# A minibinder against a DUF4241 domain protein

The binder covers a surface of strands and loops on a DUF4241 domain-containing protein from Nocardioidaceae, where exposed aromatic and aliphatic side chains lie among arginines and glutamates.

Target: MRKPGYFATFRGTDYEVHILGRTWVEIRPDAVKGDLRRDFPGAIEYGSDDGRPWLRLPEDALDRYYSVRVNATWYGEPVWVEGIGDDGLIGIGYLGSSDFARTHGLRGQEREGFFGEVPEAELSEIRVTEKDLL

Starting binder, 88 residues: MEVKEVTKKEVKKLLAEKGVPPEEVAEVLEKKHPNIEVLMGNEGNYVVFKFKDEETGEEYGEIRLPKAIVEKIERIVEDTPVDLKDYI

Backbone model:
């Protein structure tokens, strides 16, 4: 399953964008073992929150900068994927009827939409849409 | 009206009335309000816009919108047959 969100490719590697800035993106690399400044030269800012590194790359240093949206079918109804949980369950959103949502255990309300976590095996017709942001 | 309240209303208008994609809202707001820096991110099931004073860097507000609401708005815009880039 593709993770929906915002992504930046820097020197051949994709990173999830955590903050979209004016002309920069903030990434939070998972496995930085060495010097952050060596691994990501030319960042406009480097930092750390609770020992977790972050840095801000200028947009013009990126190979790609794009969004990913994921749509699917669940029990015959259109849904979108909001994310992938650590337990492997898929976060989905639904904009249809409250009768359907209640029957299948989704939380929320018709006015603001419904959401829940479901096994990937229950999703079909998965469609991935990418949009370049550069 | 408080600066925070004006900016909140403008984010809602850009998304719902002008059909501006979430990733483009910051640029539009910053052109209109050059003294404000706007950052966008995701926090759980929310799209979050943070507002900072351009000169001091001090955060003075944020807006948290459920992703389901943002998706609902975007689906309405996508169903409109508009061939104008300025309205996306």
């Amino acid at each position: 399953m593709r993770k929906p969100g915002y992504f930046a490719t820097f020197r051949g590697t994709d990173y999830e964008v955590h903050i979209l800035g004016r002309t920069w993106v903030e990434i939070r690399p998972d496995a930085v073992k060495g010097d952050l400044r060596r691994d990501f030269p030319g960042a406009i800012e480097y930092g750390s929150d609770d020992g977790r590194p972050w840095l801000r790359l200028p947009e013009d240093a990126l190979d790609r900068y794009y969004s990913v949206r994921v749509n699917a079918t669940w029990y015959g109804e259109p849904v979108w994927v909001e994310g992938i949980g650590d337990d492997g369950l898929i976060g989905i959103g639904y904009l249809g009827s409250s009768d359907f949502a209640r029957t299948h255990g989704l939380r929320g309300q018709e006015r603001e939409g419904f959401f829940g976590e479901v096994p990937e095996a229950e999703l079909s017709e998965i469609r991935v849409t990418e949009k370049d942001l550069l | 009206m408080e600066v925070k309240e004006v900016t909140k209303k403008e984010v809602k208008k850009l998304l719902a009335e002008k059909g501006v994609p979430p990733e483009e809202v910051a640029e539009v707001l910053e052109k209109k309000h050059p003294n404000i820096e706007v950052l966008m991110g995701n926090e759980g099931n929310y799209v979050v816009f943070k507002f900072k004073d351009e000169e001091t860097g001090e955060e003075y507000g944020e807006i948290r919108l459920p992703k389901a609401i943002v998706e609902k708005i975007e689906r309405i815009v996508e169903d409109t047959p508009v061939d104008l880039k300025d309205y996306i």

The binder's helix 2 and strand 1 meet the target around Tyr6, Leu20 and Arg22, while helix 3 lies across the target's Arg69, Trp80 and Leu95. All structures and effects here come from computation, with no experimental confirmation. Each mutant carries one swap in the binder and is compared with the reference, the best design up to that point.

## Helix 1 and the Arg69–Trp80 patch

E10D shortens binder Glu10, a helix 1 residue with no lasting target contact. Owing to this swap, the complex is predicted to weaken greatly. The mutant has no reliable placement on the target. Contacts do not explain this, though aspartate's poorer fit in helices may matter.

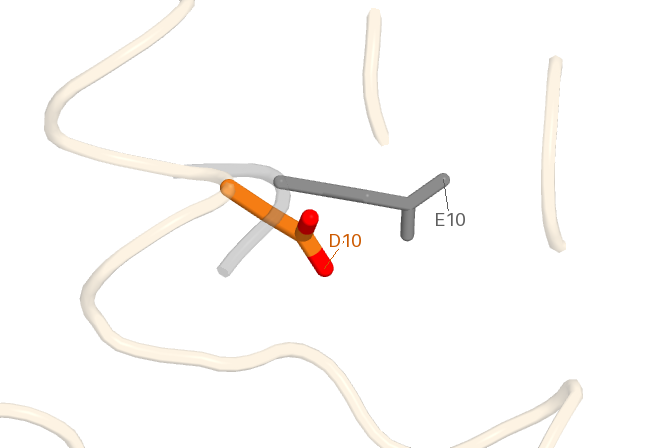
E10D, with no target residue near enough to draw; close-ups show the old side chain in gray, the new in orange and target residues in blue. Throughout, dashed lines are the polar contacts of just the one model drawn; the text follows the consensus of the predictions, so the two can differ.

E71R reverses the charge of binder Glu71, which forms a salt bridge with the target's Arg69 and rests on Trp80. The binder bearing it is expected to stick about as well as the reference. The arginine lies against both target residues despite sharing Arg69's charge. A new salt bridge from binder Lys67 to target Glu82 may compensate.

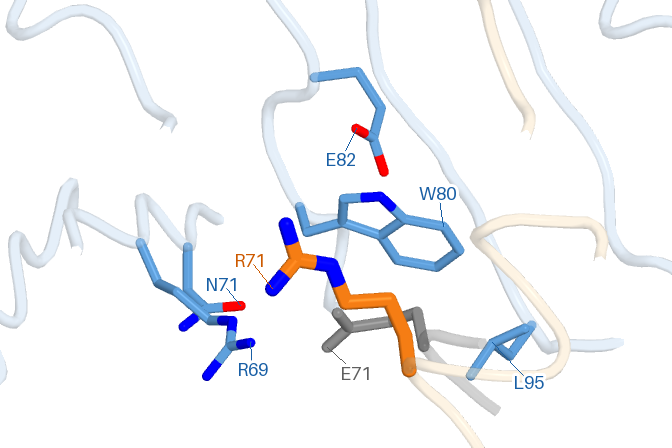
E71R with target Arg69, Trp80 and Glu82.

E71Q replaces the same Arg69-pairing glutamate with its neutral amide. This variant is predicted to bind about equally. Glutamine keeps the Trp80 contact, and binder Arg75 now touches that ring too. The salt bridge seems dispensable in this design, so Glu71 stays without showing a clear advantage.

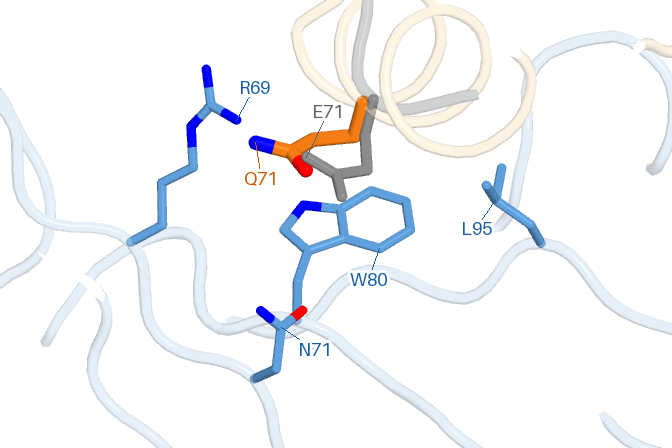
E71Q with target Arg69, Trp80 and Leu95.

## Helix 2 and the Asn71 contact

E23R alters binder Glu23, which hydrogen-bonds to the target's Tyr6, nestles against Tyr6 and Leu133, and pairs with Lys131. Once it is in the sequence, predicted affinity is lower. No dependable bound arrangement emerges, plausibly because arginine cannot accept the tyrosine's hydrogen bond and brings positive charge toward the lysine.

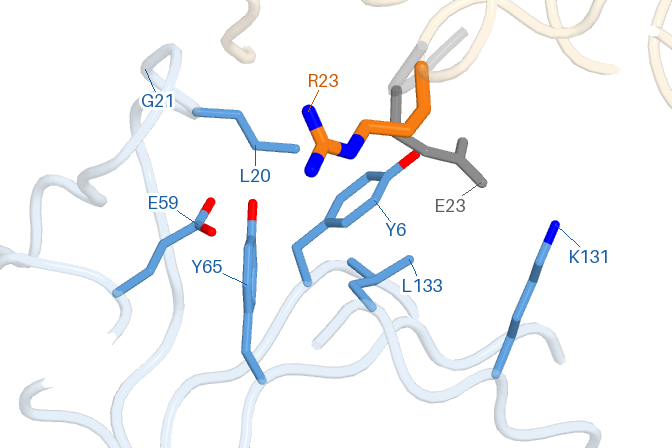
E23R with target Tyr6, Lys131 and Leu133.

R75E changes binder Arg75 in helix 3, a hydrogen-bond partner of the target's Asn71. The modelled complex weakens sharply, and the binder's position becomes uncertain. Glutamate has a shorter reach and would crowd more negative charge beside binder Glu71, Glu74 and Glu78, and either effect could be responsible.

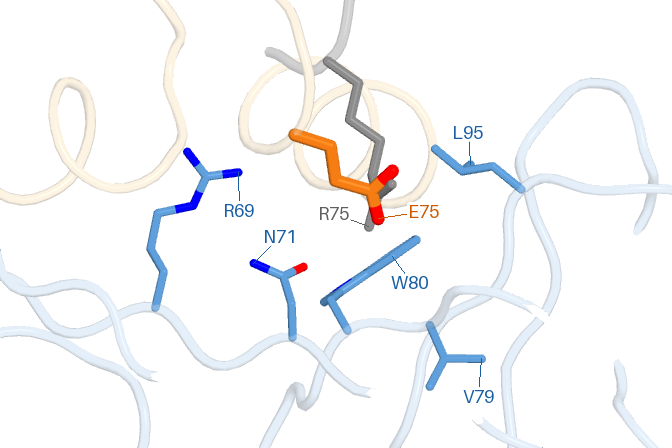
R75E laid onto the earlier design's pose, with target Arg69, Asn71 and Trp80.

K31E reverses the charge of binder Lys31, which has no stable contact with the target. The binder bearing it is predicted to stick better and becomes the reference. Glu31 makes no stable contact either, so the benefit appears indirect. A more acidic helix 2 may suit the neighborhood of the target's Arg22.

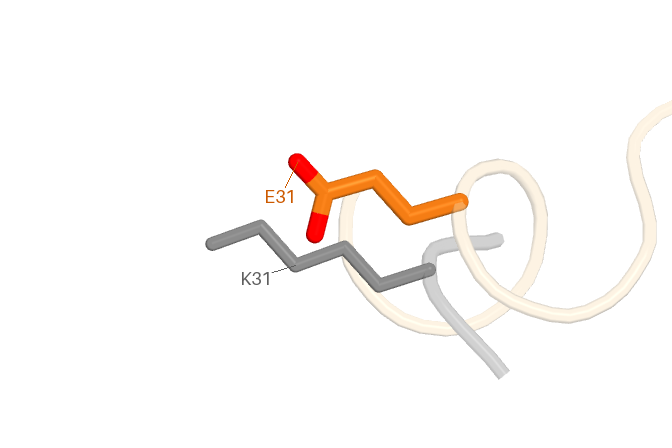
K31E, with no target residue close enough to show.

A26H enlarges binder Ala26, which only grazes the target's Arg22. This variant is expected to bind far worse. It cannot be placed with any certainty, which suggests too little room for a ring between helix 2 and that target loop.

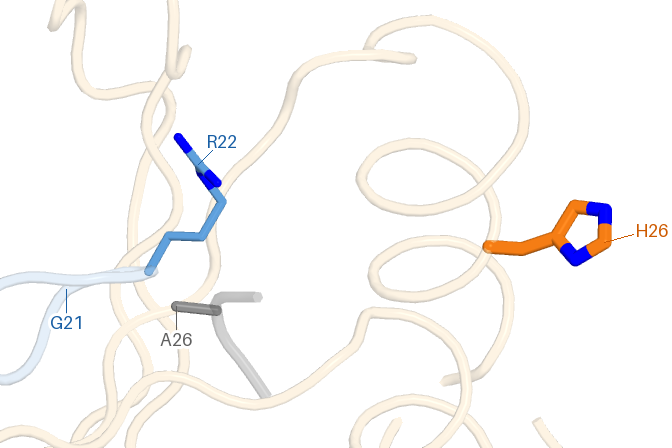
A26H laid onto the earlier design's pose, with target Gly21 and Arg22.

## Along helix 3

E78G strips the side chain from binder Glu78, which in this reference forms a salt bridge with the target's Arg69. With it in the sequence, affinity is expected to be lower. Gly78 holds no steady target contact. Elsewhere, binder Glu54 pairs with target Arg22 as binder Glu27 leaves it, and binder Lys72 bonds to the target backbone at Glu110. These gains apparently fail to offset the lost bridge and glycine's tendency to loosen a helix.

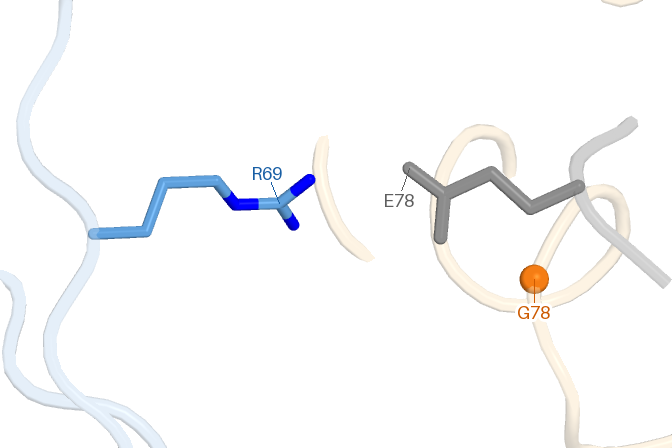
E78G with target Arg69.

R75E is now made in the K31E background, where binder Arg75 leans on the target's Leu95. Owing to the swap, the computed complex weakens. Glu75 does not engage the target, and the binder loses its Glu78 bridge to Arg69 and its Glu27 contact with Arg22, though its Ile36 backbone and Glu54 take up Arg22. Two backgrounds thus agree, suggesting that the length or charge of arginine matters here.

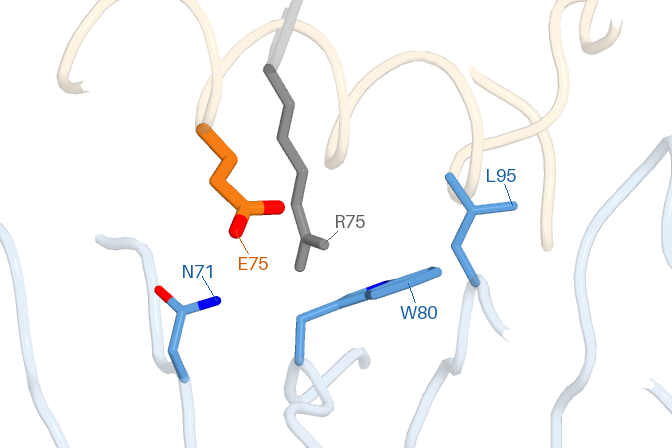
R75E with target Asn71, Trp80 and Leu95.

K67L puts a hydrophobic side chain in place of binder Lys67, which lies against the target's Glu82. This binder is predicted to stick worse than the reference. Leucine still touches Glu82 but offers its carboxylate no countercharge, a likely cost. The contacts at target Arg22 and Arg69 shift as in the previous mutant, and binder Arg75 hydrogen-bonds to target Asn71.

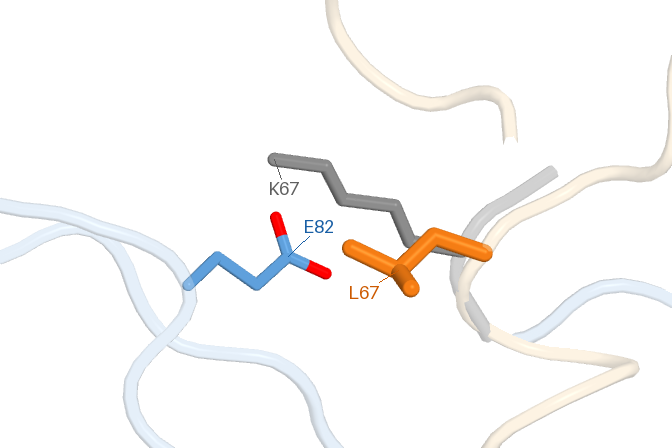
K67L with target Glu82.

E71L makes binder position 71 nonpolar, where the glutamate pairs with target Arg69 and touches Trp80 and Leu95. The variant is predicted to bind worse. Leucine retains only Trp80. Binder Glu54 again replaces Glu27 at target Arg22, and binder Leu39 parts from target Ile19. Since glutamine and arginine were tolerated earlier, the trouble may be a branched, greasy side chain at a polar edge, more than the missing charge.

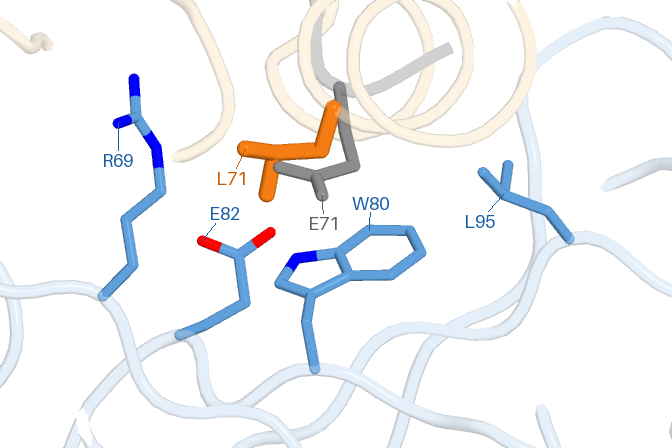
E71L with target Arg69, Trp80 and Leu95.

K72E reverses the charge of binder Lys72, whose side chain rests on the target's Leu95. Once it is present, predicted affinity is much lower. The binder finds no trustworthy bound position. Lysine can cover the leucine with its long stem and donate hydrogen bonds to the backbone at target Glu110 and Arg111, as in some other models here. Glutamate is likely ill suited to both roles.

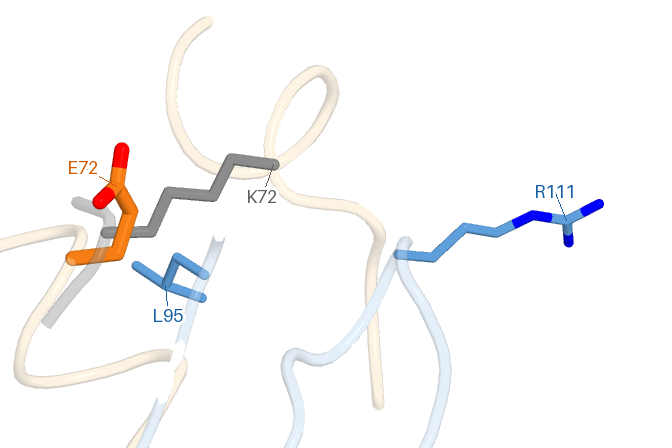
K72E with target Leu95 and Arg111.

A68G removes the methyl group of binder Ala68, which touches the target's Trp80 and Gly113. Owing to this swap, the complex is predicted to strengthen, and the reference now carries K31E/A68G. Gly68 gives up those contacts and forms a main-chain hydrogen bond with the backbone of target Glu112. Losing the methyl may let the helix settle closer to that loop.

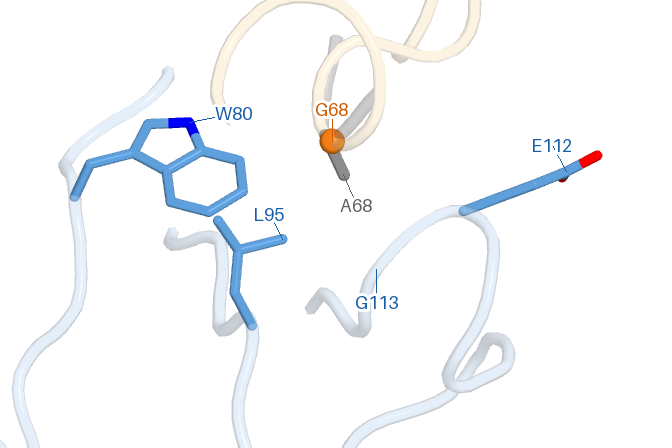
A68G with target Trp80, Glu112 and Gly113.

E71L is tested with Gly68 in place, binder Glu71 still contacting the target's Arg69, Trp80 and Leu95. The binder bearing it is expected to stick far worse than the reference. Leucine again keeps only Trp80, and the binder also loses its Gly68 bond to Glu112 and its Glu78 bridge to Arg69. The swap seems to disturb the seating of helix 3 as a whole.

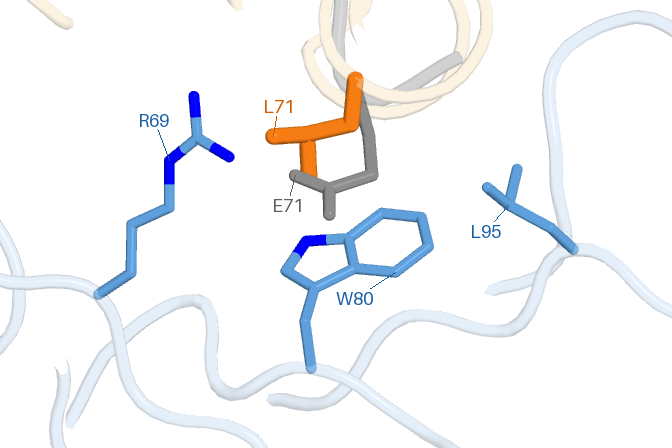
E71L in the Gly68 background, with target Arg69, Trp80 and Leu95.

## Binder loops and the neighboring helix 3 face

N45R lengthens Asn45, a binder loop residue resting against the target's Phe115. This variant is predicted to bind better, and it takes over as the reference. Arginine keeps the Phe115 contact and adds a salt bridge to target Glu82, which is the likely source of the gain. The backbone bond from binder Gly68 to target Glu112 disappears, so that bond is apparently not essential.

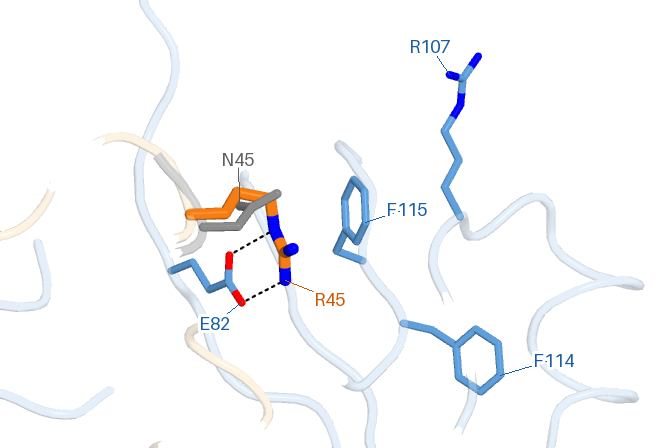
N45R with target Glu82, Phe114 and Phe115.

D79N neutralizes binder Asp79, a loop residue with no persistent target contact. With it in the sequence, computed affinity is essentially unchanged. Asparagine also stays clear of the target, so this charge seems to matter little, and the reference keeps Asp79.

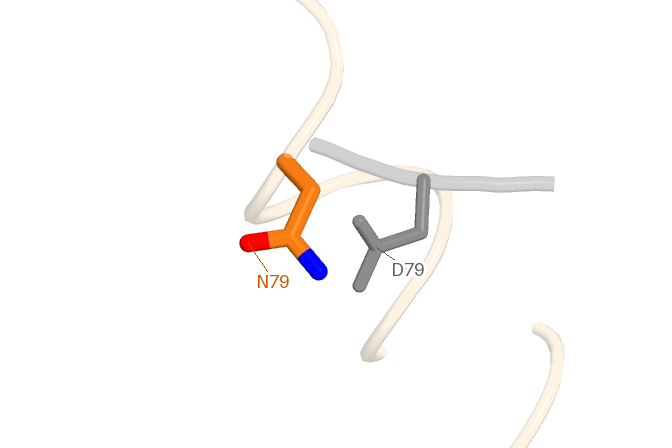
D79N, with the old binder laid onto the new pose and no target residue within drawing range.

E71R is made in the K31E/N45R/A68G background, where binder Glu71 pairs with target Arg69 and touches Trp80 and Leu95. The complex is predicted to weaken. Arginine keeps Trp80 and hydrogen-bonds to target Asn71, but sits near the like charge of Arg69. Binder Glu24 takes over target Lys131 from Glu23, while binder Glu37 and Glu54 engage target Trp24 and Arg22. The Lys67 bridge that may have cushioned this swap in the starting design is not gained here, perhaps because binder Arg45 already claims target Glu82.

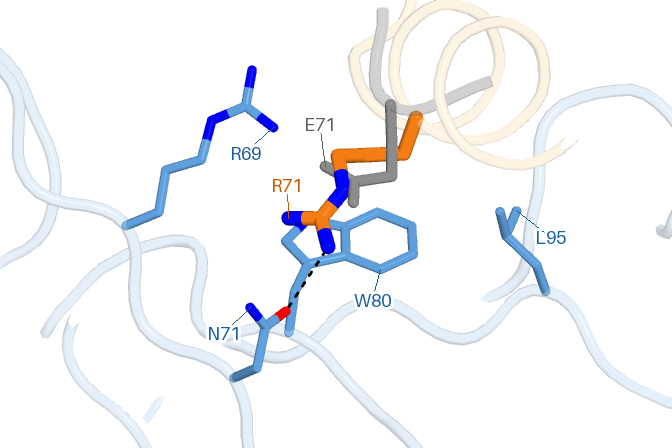
E71R in the Arg45 background, with target Arg69, Asn71 and Trp80.

D86I makes binder Asp86 hydrophobic, in a tail with no regular target contact. The binder bearing it is expected to stick about as well as the reference. Isoleucine finds no partner on the target either, and the swap is not kept.

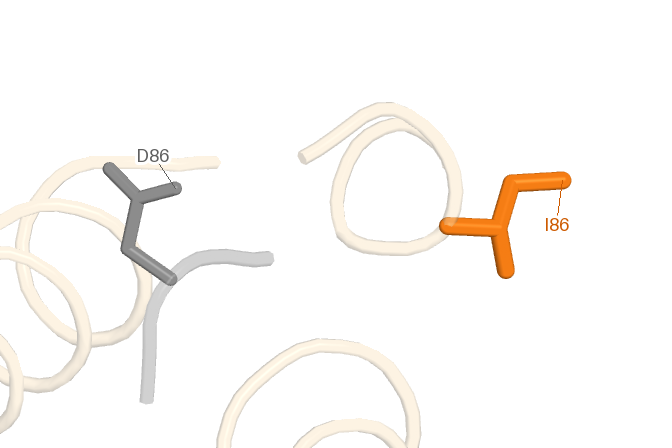
D86I, with the old binder laid onto the new pose and no target residue near enough to draw.

## The whole interface

The best design is K31E/N45R/A68G. It is predicted to bind far better than the starting binder, with a confidently modelled interface.

Final binder: MEVKEVTKKEVKKLLAEKGVPPEEVAEVLEEKHPNIEVLMGNEGRYVVFKFKDEETGEEYGEIRLPKGIVEKIERIVEDTPVDLKDYI

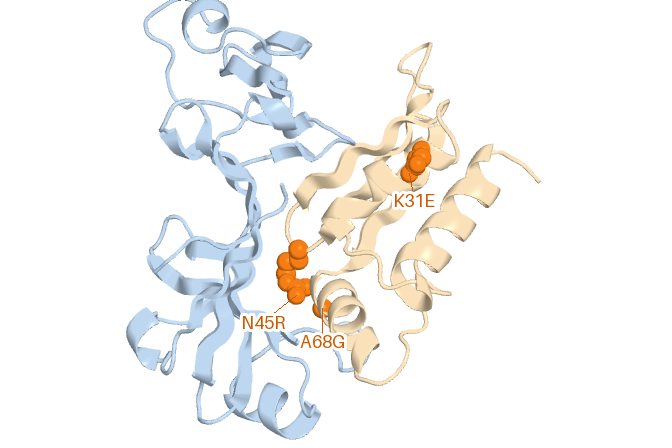
The final complex, with the target pale blue, the binder pale orange and side chains that differ from the start as orange spheres.

On the helix 2 side, the predictions favor glutamate at binder position 23, facing the target's Tyr6 and Lys131, and a small residue at 26 beside Arg22. Glutamate is also preferred to lysine at 31, although it makes no steady contact. Binder Glu30 pairs with target Arg22, Leu39 covers Ile19 and Trp24, and Met40 lies on Tyr6 and bonds to the Leu20 backbone, but these binder positions are untested.

On the helix 3 side, the predictions favor long basic side chains: binder Arg45 and Lys67 toward the target's Glu82, and Lys72 and Arg75 over Leu95. Glycine is preferred to alanine at binder position 68, next to the target's Glu112 loop. Target Arg69 appears best met with acidic residues, including binder Glu71 and Glu78, with glutamate the only residue at 71 that holds up across several backgrounds.

The swaps to avoid, by these predictions, are charge reversals at binder positions 23, 72 and 75, a bulky ring at 26, leucine at 67 or 71, arginine at 71 in the improved design, and glycine at 78. Positions away from the target need care too: 79 and 86 tolerate the swaps tried, but shortening Glu10 is computed to be very costly.